Client: The site I'm interested in has a phenylalanine in a loop between helices, on an XRE family transcriptional regulator from Alteromonas, possibly just one domain of it.

Target: MTLKEWFQKHKSLDMRMKLAEKADSTVGYLNQLAYTPKKASVSMCAALYSASVELTPGEVIFPEDERPDIAEVFSTKQQHEEESKAA

Starting minibinder, 67 residues: SRKLYEILYKPAVRKAKKIKNVKDAKKLAKKFKRILKNDDDDKETKRRYIKKFKKFVKKHIKKSESQ

In silico complex, binder last:
């Protein structure tokens, strides 16, 4: 899912603050990424992916959903599925 | 920073391993380089991962050609 979709499912400030903390960011910056034309850096996409995997493992923010332009290089959905099954 | 690019590097390597066409593998390496060069992050970290992936693709191409 995208960050916007994640925020639409998790409207509480507490959940959004937890995601921001795990991504080494702020709620204010994540609001800009979710609701404005501002685009997340590739490193920020990785941070949101890692943070969402830890915080909400069934509702992962994949880099290729947030930035479709990187999808041809980064197939994190397949990697995530393989790692989940290996556990 | 370093850890973040490693998270993305693994999926990129996985995709490169599935490519058997030399032209497509080189195209993937160019896309990887373009994406990281345009990313707003530490210049040395980006350069390291661009170089690392380029070396991997070259090694993989040589391995595929010998088979």

Consultant: That is the target's Phe74. The binder faces it and its neighbours with two helices and a loop. Every structure and outcome here is computed by prediction, with no experiment to confirm it. Swapped residues always belong to the binder, and the partners they touch belong to the target. Each round is compared with the running best.

Client: The opening round makes Lys31→His and Ile35→Met in helix 2. Lys31 forms a salt bridge with Glu72, and Ile35 rests against Ile70, Val73 and Phe74. Is this variant predicted to bind more strongly?

Consultant: No, it appears to bind more weakly, so the start remains the running best. The prediction cannot place it reliably. Histidine is shorter than lysine and mostly uncharged, so losing the salt bridge is a plausible cost, though methionine could also contribute.

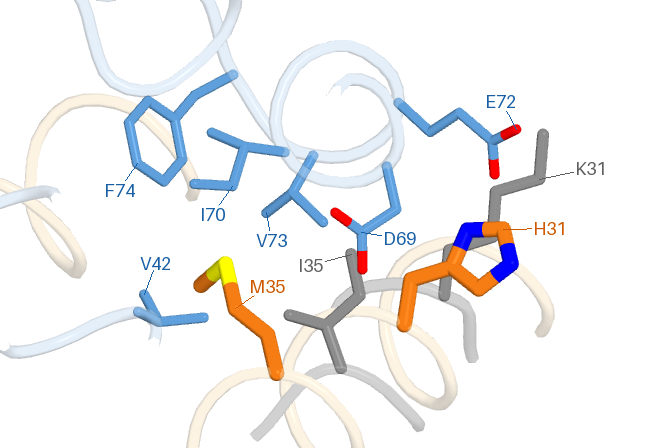
Ile35→Met and Lys31→His near the target's Ile70, Glu72, Val73 and Phe74, with old side chains gray, new ones orange and target residues blue. In every panel, a dashed line is a polar contact in that particular model; only those that persist from model to model count as bonds in the text.

Client: Next are Leu4→Asn, Pro11→Ala and Ile35→Phe. In helix 1, Leu4 touches Ser43, Ala46 and Ala47, while Pro11 touches Thr76 and Gln79. Ile35 has the same hydrophobic partners as before. How is predicted binding affected?

Consultant: Positively, and all three carry into the new running best. Asn4 adds a hydrogen bond to Ser43's backbone. Ala11 lies against Phe74 and Ser75, and its backbone hydrogen-bonds to Ser75 and Gln79. Phe35 extends its reach to Val42. Freeing the backbone from proline and filling the hydrophobic patch may both help, but I can't divide the credit.

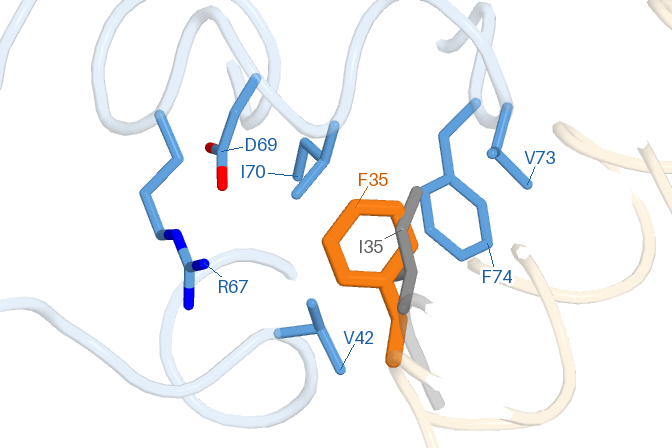
Ile35→Phe beside the target's Val42, Ile70, Val73 and Phe74.

Client: Ala12 touches Phe74, Lys18 hydrogen-bonds to Gln78, and Lys31 meets Glu72 and Val73. What do Ala12→Met, Lys18→Ser and Lys31→Val do to the modelled strength of the complex?

Consultant: They weaken it greatly and are dropped. With no dependable arrangement to inspect, I can only infer that methionine crowds Phe74 or that the missing salt bridge matters again.

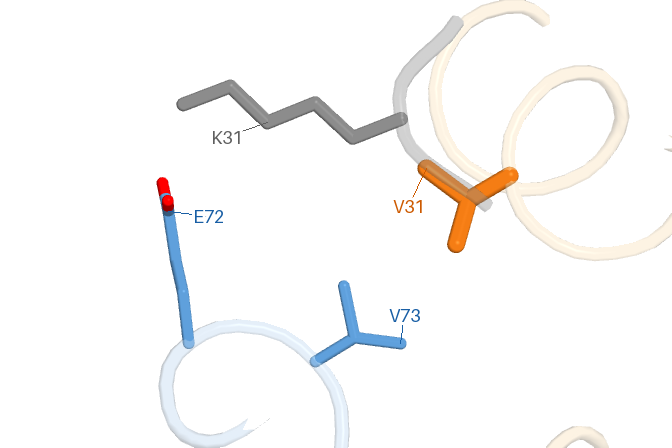
Lys31→Val near the target's Glu72 and Val73.

Client: In helix 1, Leu8 nestles among Val42, Ala46 and Phe74. Arg14 touches Gln78 and Gln79 and pairs with Glu82. Predict the consequence of Leu8→Gly and Arg14→Phe for target engagement.

Consultant: Probably much weaker engagement, so neither stays. The binder's position becomes uncertain. Glycine removes a hydrophobic side chain and tends to loosen helices, while phenylalanine cannot form a salt bridge. Either could hurt.

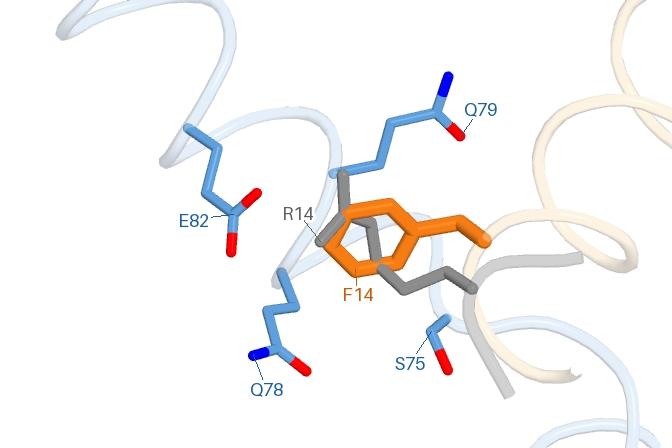
Arg14→Phe near the target's Ser75, Gln78, Gln79 and Glu82.

Client: Lys15, in helix 1, hydrogen-bonds to Ala71's backbone and lies along Val73, Phe74 and Ser75. Lys18 bonds to Gln78. Judge Lys15→Arg with Lys18→Ala: does predicted binding drop?

Consultant: No, it holds about steady, and the running best is unchanged. Arg15 bonds to the backbone of Ala71 and Glu72, while Ala18 has no consistent partner. Arginine seems able to do lysine's job, and the Gln78 bond looks dispensable, unless the effects cancel.

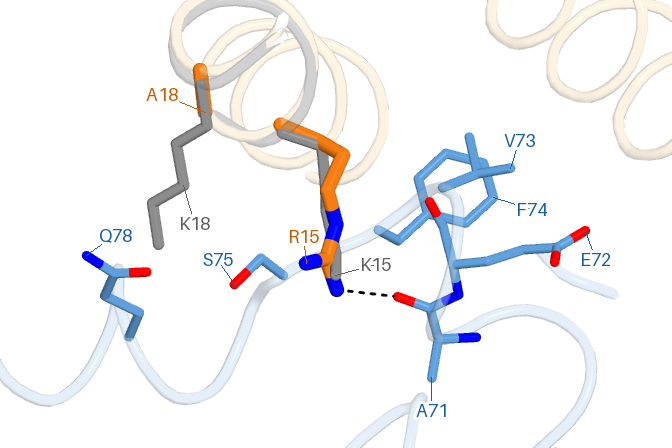
Lys15→Arg and Lys18→Ala by the target's Ala71 to Ser75 and Gln78.

Client: Lys10 in helix 1 only grazes Gln79, and Asp41 in the binder's loop only grazes Ser43. Is the variant with Lys10→Arg and Asp41→Glu expected to bind more strongly?

Consultant: No, it appears comparable and is not kept. Arg10 stays peripheral. Glu41 hydrogen-bonds to Ser43, but the binder's Tyr5 loses contact with that serine. Both swaps preserve charge at the interface's edge, which may be why little changes.

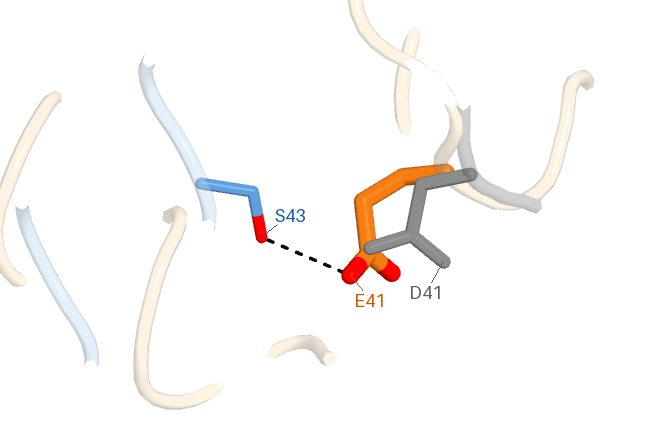
Asp41→Glu beside the target's Ser43.

Client: Ala12 sits against Phe74, and the binder's loop residue Asp39 hydrogen-bonds to Ser41, Ser43 and the backbone of Val42 and Ser43. How do Ala12→Ile and Asp39→Arg affect predicted binding?

Consultant: Very negatively, so both are discarded. No trustworthy complex emerges. Aspartate suits the start of a target helix, where backbone NH groups need acceptors, and arginine cannot fill that role. Branched isoleucine may also be too bulky beside Phe74.

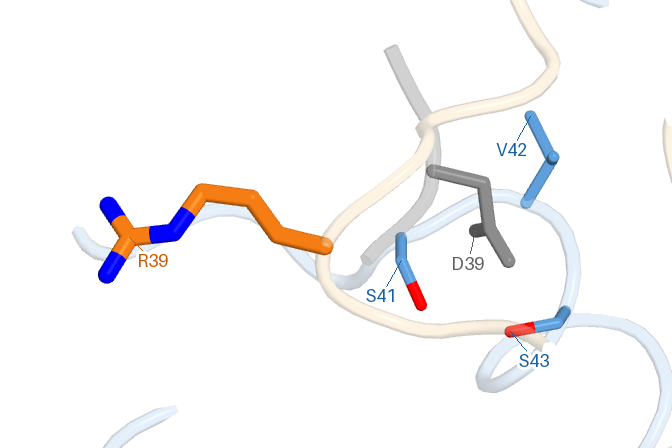
Asp39→Arg, laid onto the earlier design's pose, by the target's Ser41, Val42 and Ser43.

Client: Now Leu8→Ile, Lys15→Phe and Lys18→Asp. Leu8 touches Val42, Ala46 and Phe74, Lys15 bonds to Ala71's backbone, and Lys18 to Gln78. What happens to the complex's computed strength?

Consultant: It weakens, and the running best stands. Ile8 keeps leucine's partners. Phe15 lies along Glu72 to Phe74 without the hydrogen bond, and Asp18 hardly reaches Gln78. The binder's Ala12 also leaves Phe74. I suspect the lost polar group at 15, with a slight shift of helix 1.

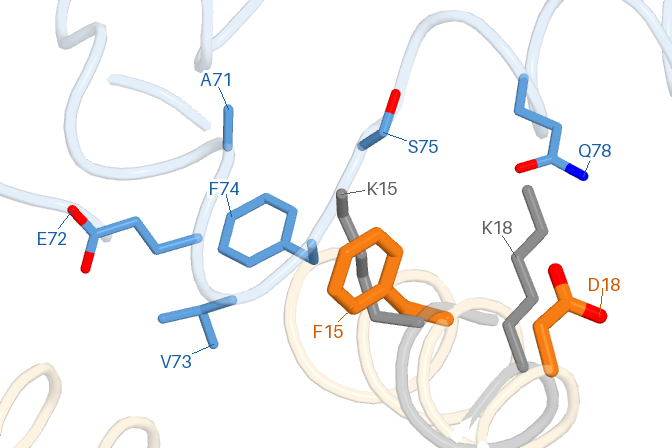
Lys15→Phe and Lys18→Asp near the target's Ala71 to Ser75 and Gln78.

Client: Lys10 skims Gln79, Ala12 touches Phe74, and Arg14 pairs with Glu82. What do you predict for engagement with Lys10→Asn, Ala12→Leu and Arg14→Phe?

Consultant: Probably weaker engagement, so none is retained. Asn10 stays marginal, Leu12 reaches Val73 and Phe74, and Phe14 spreads over Ser75, Gln78, Gln79 and Glu82 without a salt bridge. The binder's Phe35 loses Phe74, suggesting that extra bulk may displace a useful contact.

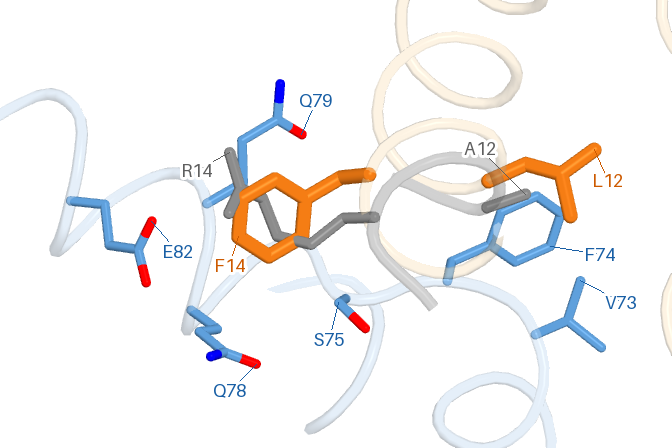
Arg14→Phe and Ala12→Leu near the target's Val73, Phe74, Gln79 and Glu82.

Client: Judge Lys10→Leu, Ala12→Tyr and Asp39→Gln. The old residues skim Gln79, touch Phe74 and bond to the Ser41 to Ser43 stretch, respectively. Does modelled binding drop?

Consultant: Yes, steeply, and they are set aside. The binder has no convincing placement. Once more a larger residue at 12 accompanies a loss, but since both Asp39 swaps come with one, I can't separate those positions.

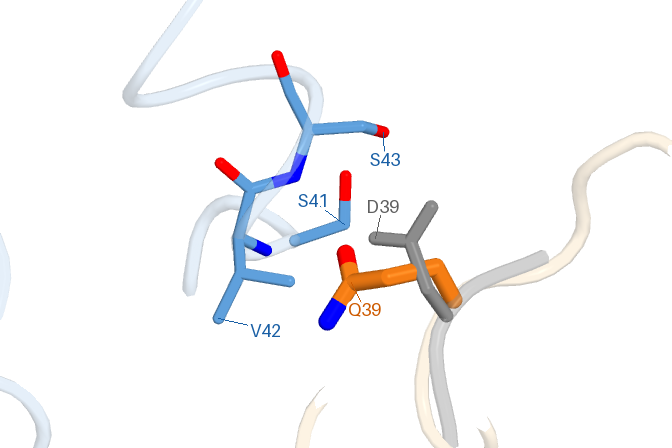
Asp39→Gln, overlaid on the earlier design's pose, near the target's Ser41, Val42 and Ser43.

Client: Leu8 sits among Val42, Ala46 and Phe74, and Lys15 bonds to Ala71's backbone. Are Leu8→Gln and Lys15→Met predicted to give stronger binding?

Consultant: No, it appears far weaker, and neither is kept. The geometry is too uncertain to read. The likely trouble is mismatched chemistry: a polar amide in a greasy patch, and a greasy side chain where a hydrogen-bond donor was.

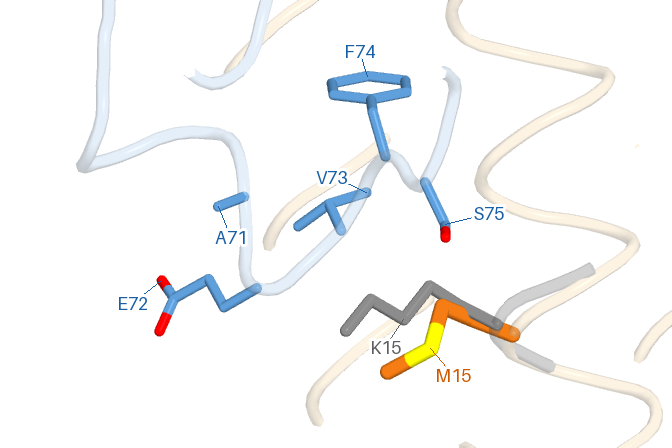
Lys15→Met, placed on the earlier design's pose, along the target's Ala71 to Ser75.

Client: Then Lys15→Gln and Asn38→Glu. Lys15 has that Ala71 bond, and Asn38, in the binder's loop, has no regular partner. How is predicted binding affected?

Consultant: Positively, making this the running best with both swaps. Gln15 bonds to Glu72's backbone and touches Val73 and Ser75. Glu38 forms a salt bridge with Arg67, though it also approaches the like-charged Asp69. The binder's Asp39 gives up its backbone bonds, so those seem negotiable. The new charge pair may help, and position 15 apparently can do without a charge.

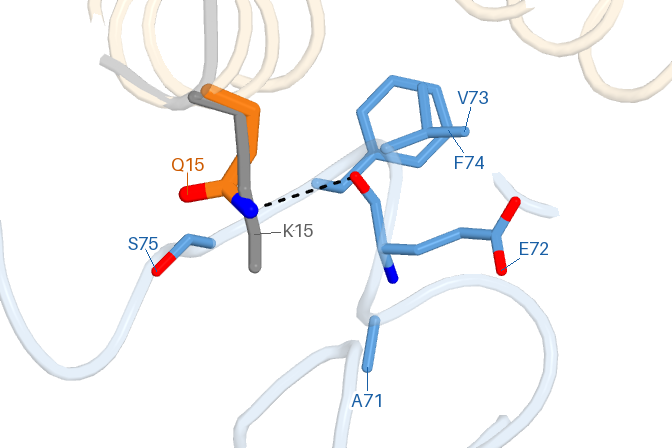
Lys15→Gln along the target's Ala71 to Ser75.

Client: Ala11 lies against Phe74 and Ser75, and Phe32 in helix 2 against Val73 and Phe74. What do Ala11→Phe and Phe32→Leu do to the predicted complex?

Consultant: They weaken it sharply and go no further. Leu32 keeps the same partners. Phe11 reaches Tyr49, Phe74, Thr76 and Gln79, but the binder's Asn4, Tyr5 and Ile7 lose Ala46, Ser43 and Tyr49, respectively. The ring may be levering helix 1 away, despite a new salt bridge from the binder's Lys10 to Glu83.

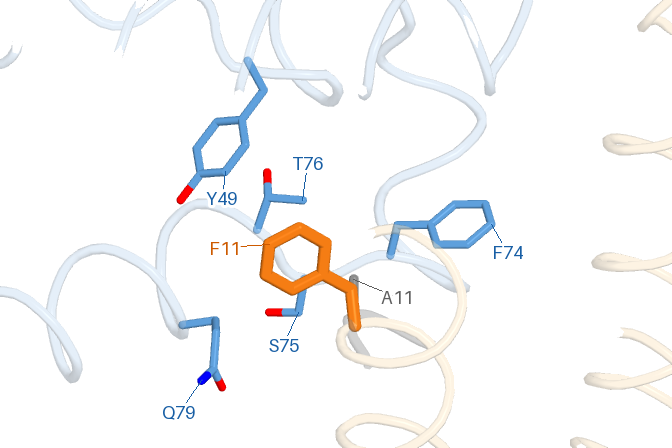
Ala11→Phe among the target's Tyr49, Phe74, Ser75, Thr76 and Gln79.

Client: Ala11 has those same Phe74 and Ser75 contacts, and Glu38 pairs with Arg67. Predict the consequence of Ala11→Gly and Glu38→Lys.

Consultant: Probably far weaker engagement, leaving the running best in place. Gly11 makes a backbone bond with Ser75 but loses the contact with Phe74. Lys38 finds no lasting partner. Both the missing methyl group and the reversed charge near Arg67 are plausible causes.

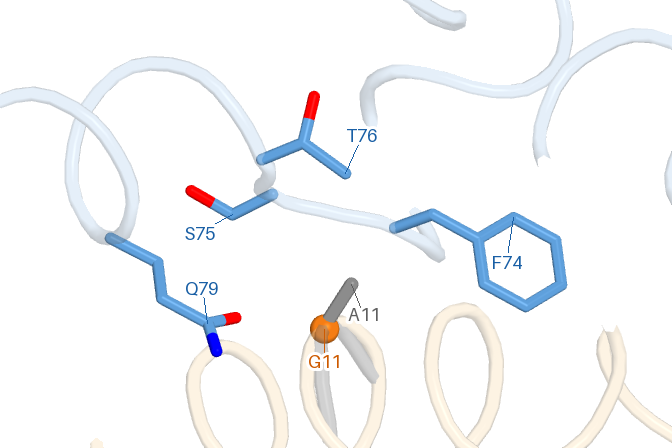
Ala11→Gly near the target's Phe74, Ser75, Thr76 and Gln79.

Client: Lys3, early in helix 1, hydrogen-bonds to Ser50 and pairs with Glu54, while Ala11 rests on Phe74 and Ser75. Judge Lys3→Tyr with Ala11→His: does expected binding drop?

Consultant: Yes, heavily, so both are left behind. Tyr3 merely brushes Ser50, and the salt bridge is gone. His11 turns to Thr76 and Gln79, hydrogen-bonding to the latter, and the binder's Ile7 again loses Tyr49. That suggests a ring fits poorly at 11, although losing Lys3 may matter too.

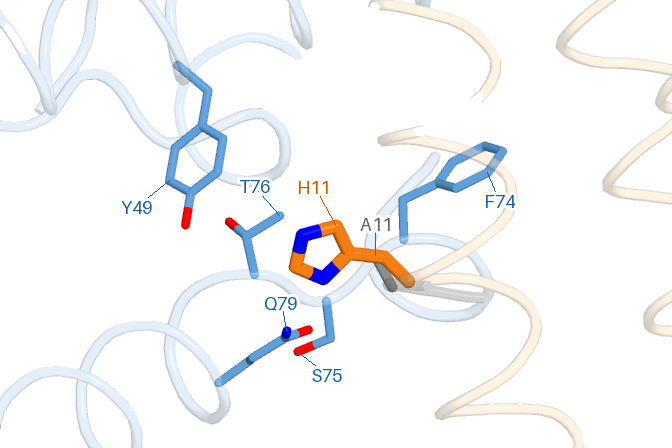
Ala11→His among the target's Tyr49, Phe74, Ser75, Thr76 and Gln79.

Client: In helix 2, Lys27 has no consistent partner, and Phe32 touches Val73 and Phe74. Is the variant with Lys27→Arg and Phe32→Tyr predicted to bind more strongly?

Consultant: Yes, it appears to, and it becomes the running best with both swaps. Arg27 just reaches Glu72, Tyr32 keeps phenylalanine's partners, and the binder's Gln15 gains Phe74. Extra attraction to Glu72 is possible, but these small contact changes don't clearly explain the gain.

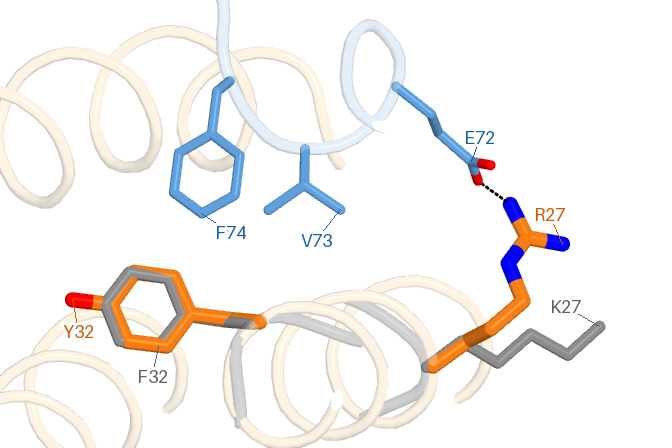
Phe32→Tyr and Lys27→Arg near the target's Glu72, Val73 and Phe74.

Client: Also in helix 2, Leu28 touches Val73, and Leu36 lightly brushes Val42 and Phe74. How do Leu28→Ala and Leu36→Ile affect modelled binding?

Consultant: Very negatively, so neither carries forward. Ala28 no longer holds Val73, and Ile36 only skims Val42. The binder's Ala11 and Gln15 lose Ser75 and Phe74, respectively. The leucines may both cover this hydrophobic patch and brace the binder's helices.

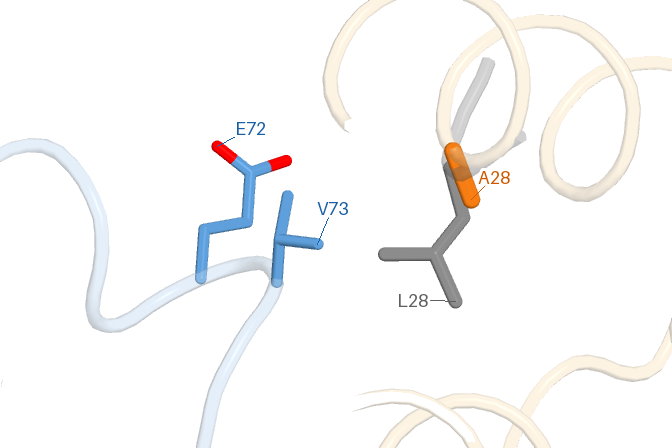
Leu28→Ala near the target's Glu72 and Val73.

Client: Which design comes out best overall?

Consultant: The one carrying Leu4→Asn, Pro11→Ala, Lys15→Gln, Lys27→Arg, Phe32→Tyr, Ile35→Phe and Asn38→Glu. It is predicted to bind far better than the start, with a confidently modelled interface.

Its sequence: SRKNYEILYKAAVRQAKKIKNVKDAKRLAKKYKRFLKEDDDDKETKRRYIKKFKKFVKKHIKKSESQ

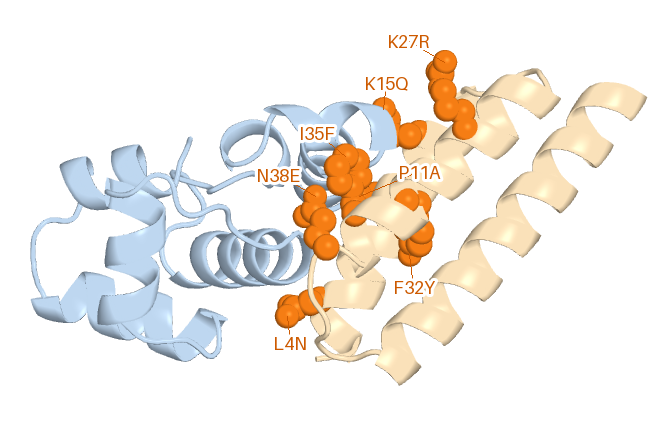
The whole final complex, with the target pale blue, the binder pale orange and side chains that differ from the start as orange spheres.

Client: So what does this target want from a binder?

Consultant: Since the swaps come in groups, each preference is an inference. The predictions favor hydrophobic cover over the target's Val42, Ala46, Ile70, Val73 and Phe74, supplied by the binder's Leu8, Leu28 and aromatic rings at 32 and 35. They favor alanine at 11 and 12, close against Phe74, and a hydrogen-bond donor at 15 for the backbone of Ala71 and Glu72.

Around the rim, they favor the binder's Asn4 bonding to Ser43, along with complementary charges: Arg14 for the target's Glu82, Lys31 for Glu72, and Glu38 for Arg67. On the binder, they argue against glycine or a polar residue at 8, rings or glycine at 11, bulk at 12, greasy side chains at 15, trimming Leu28, and giving up those salt bridges.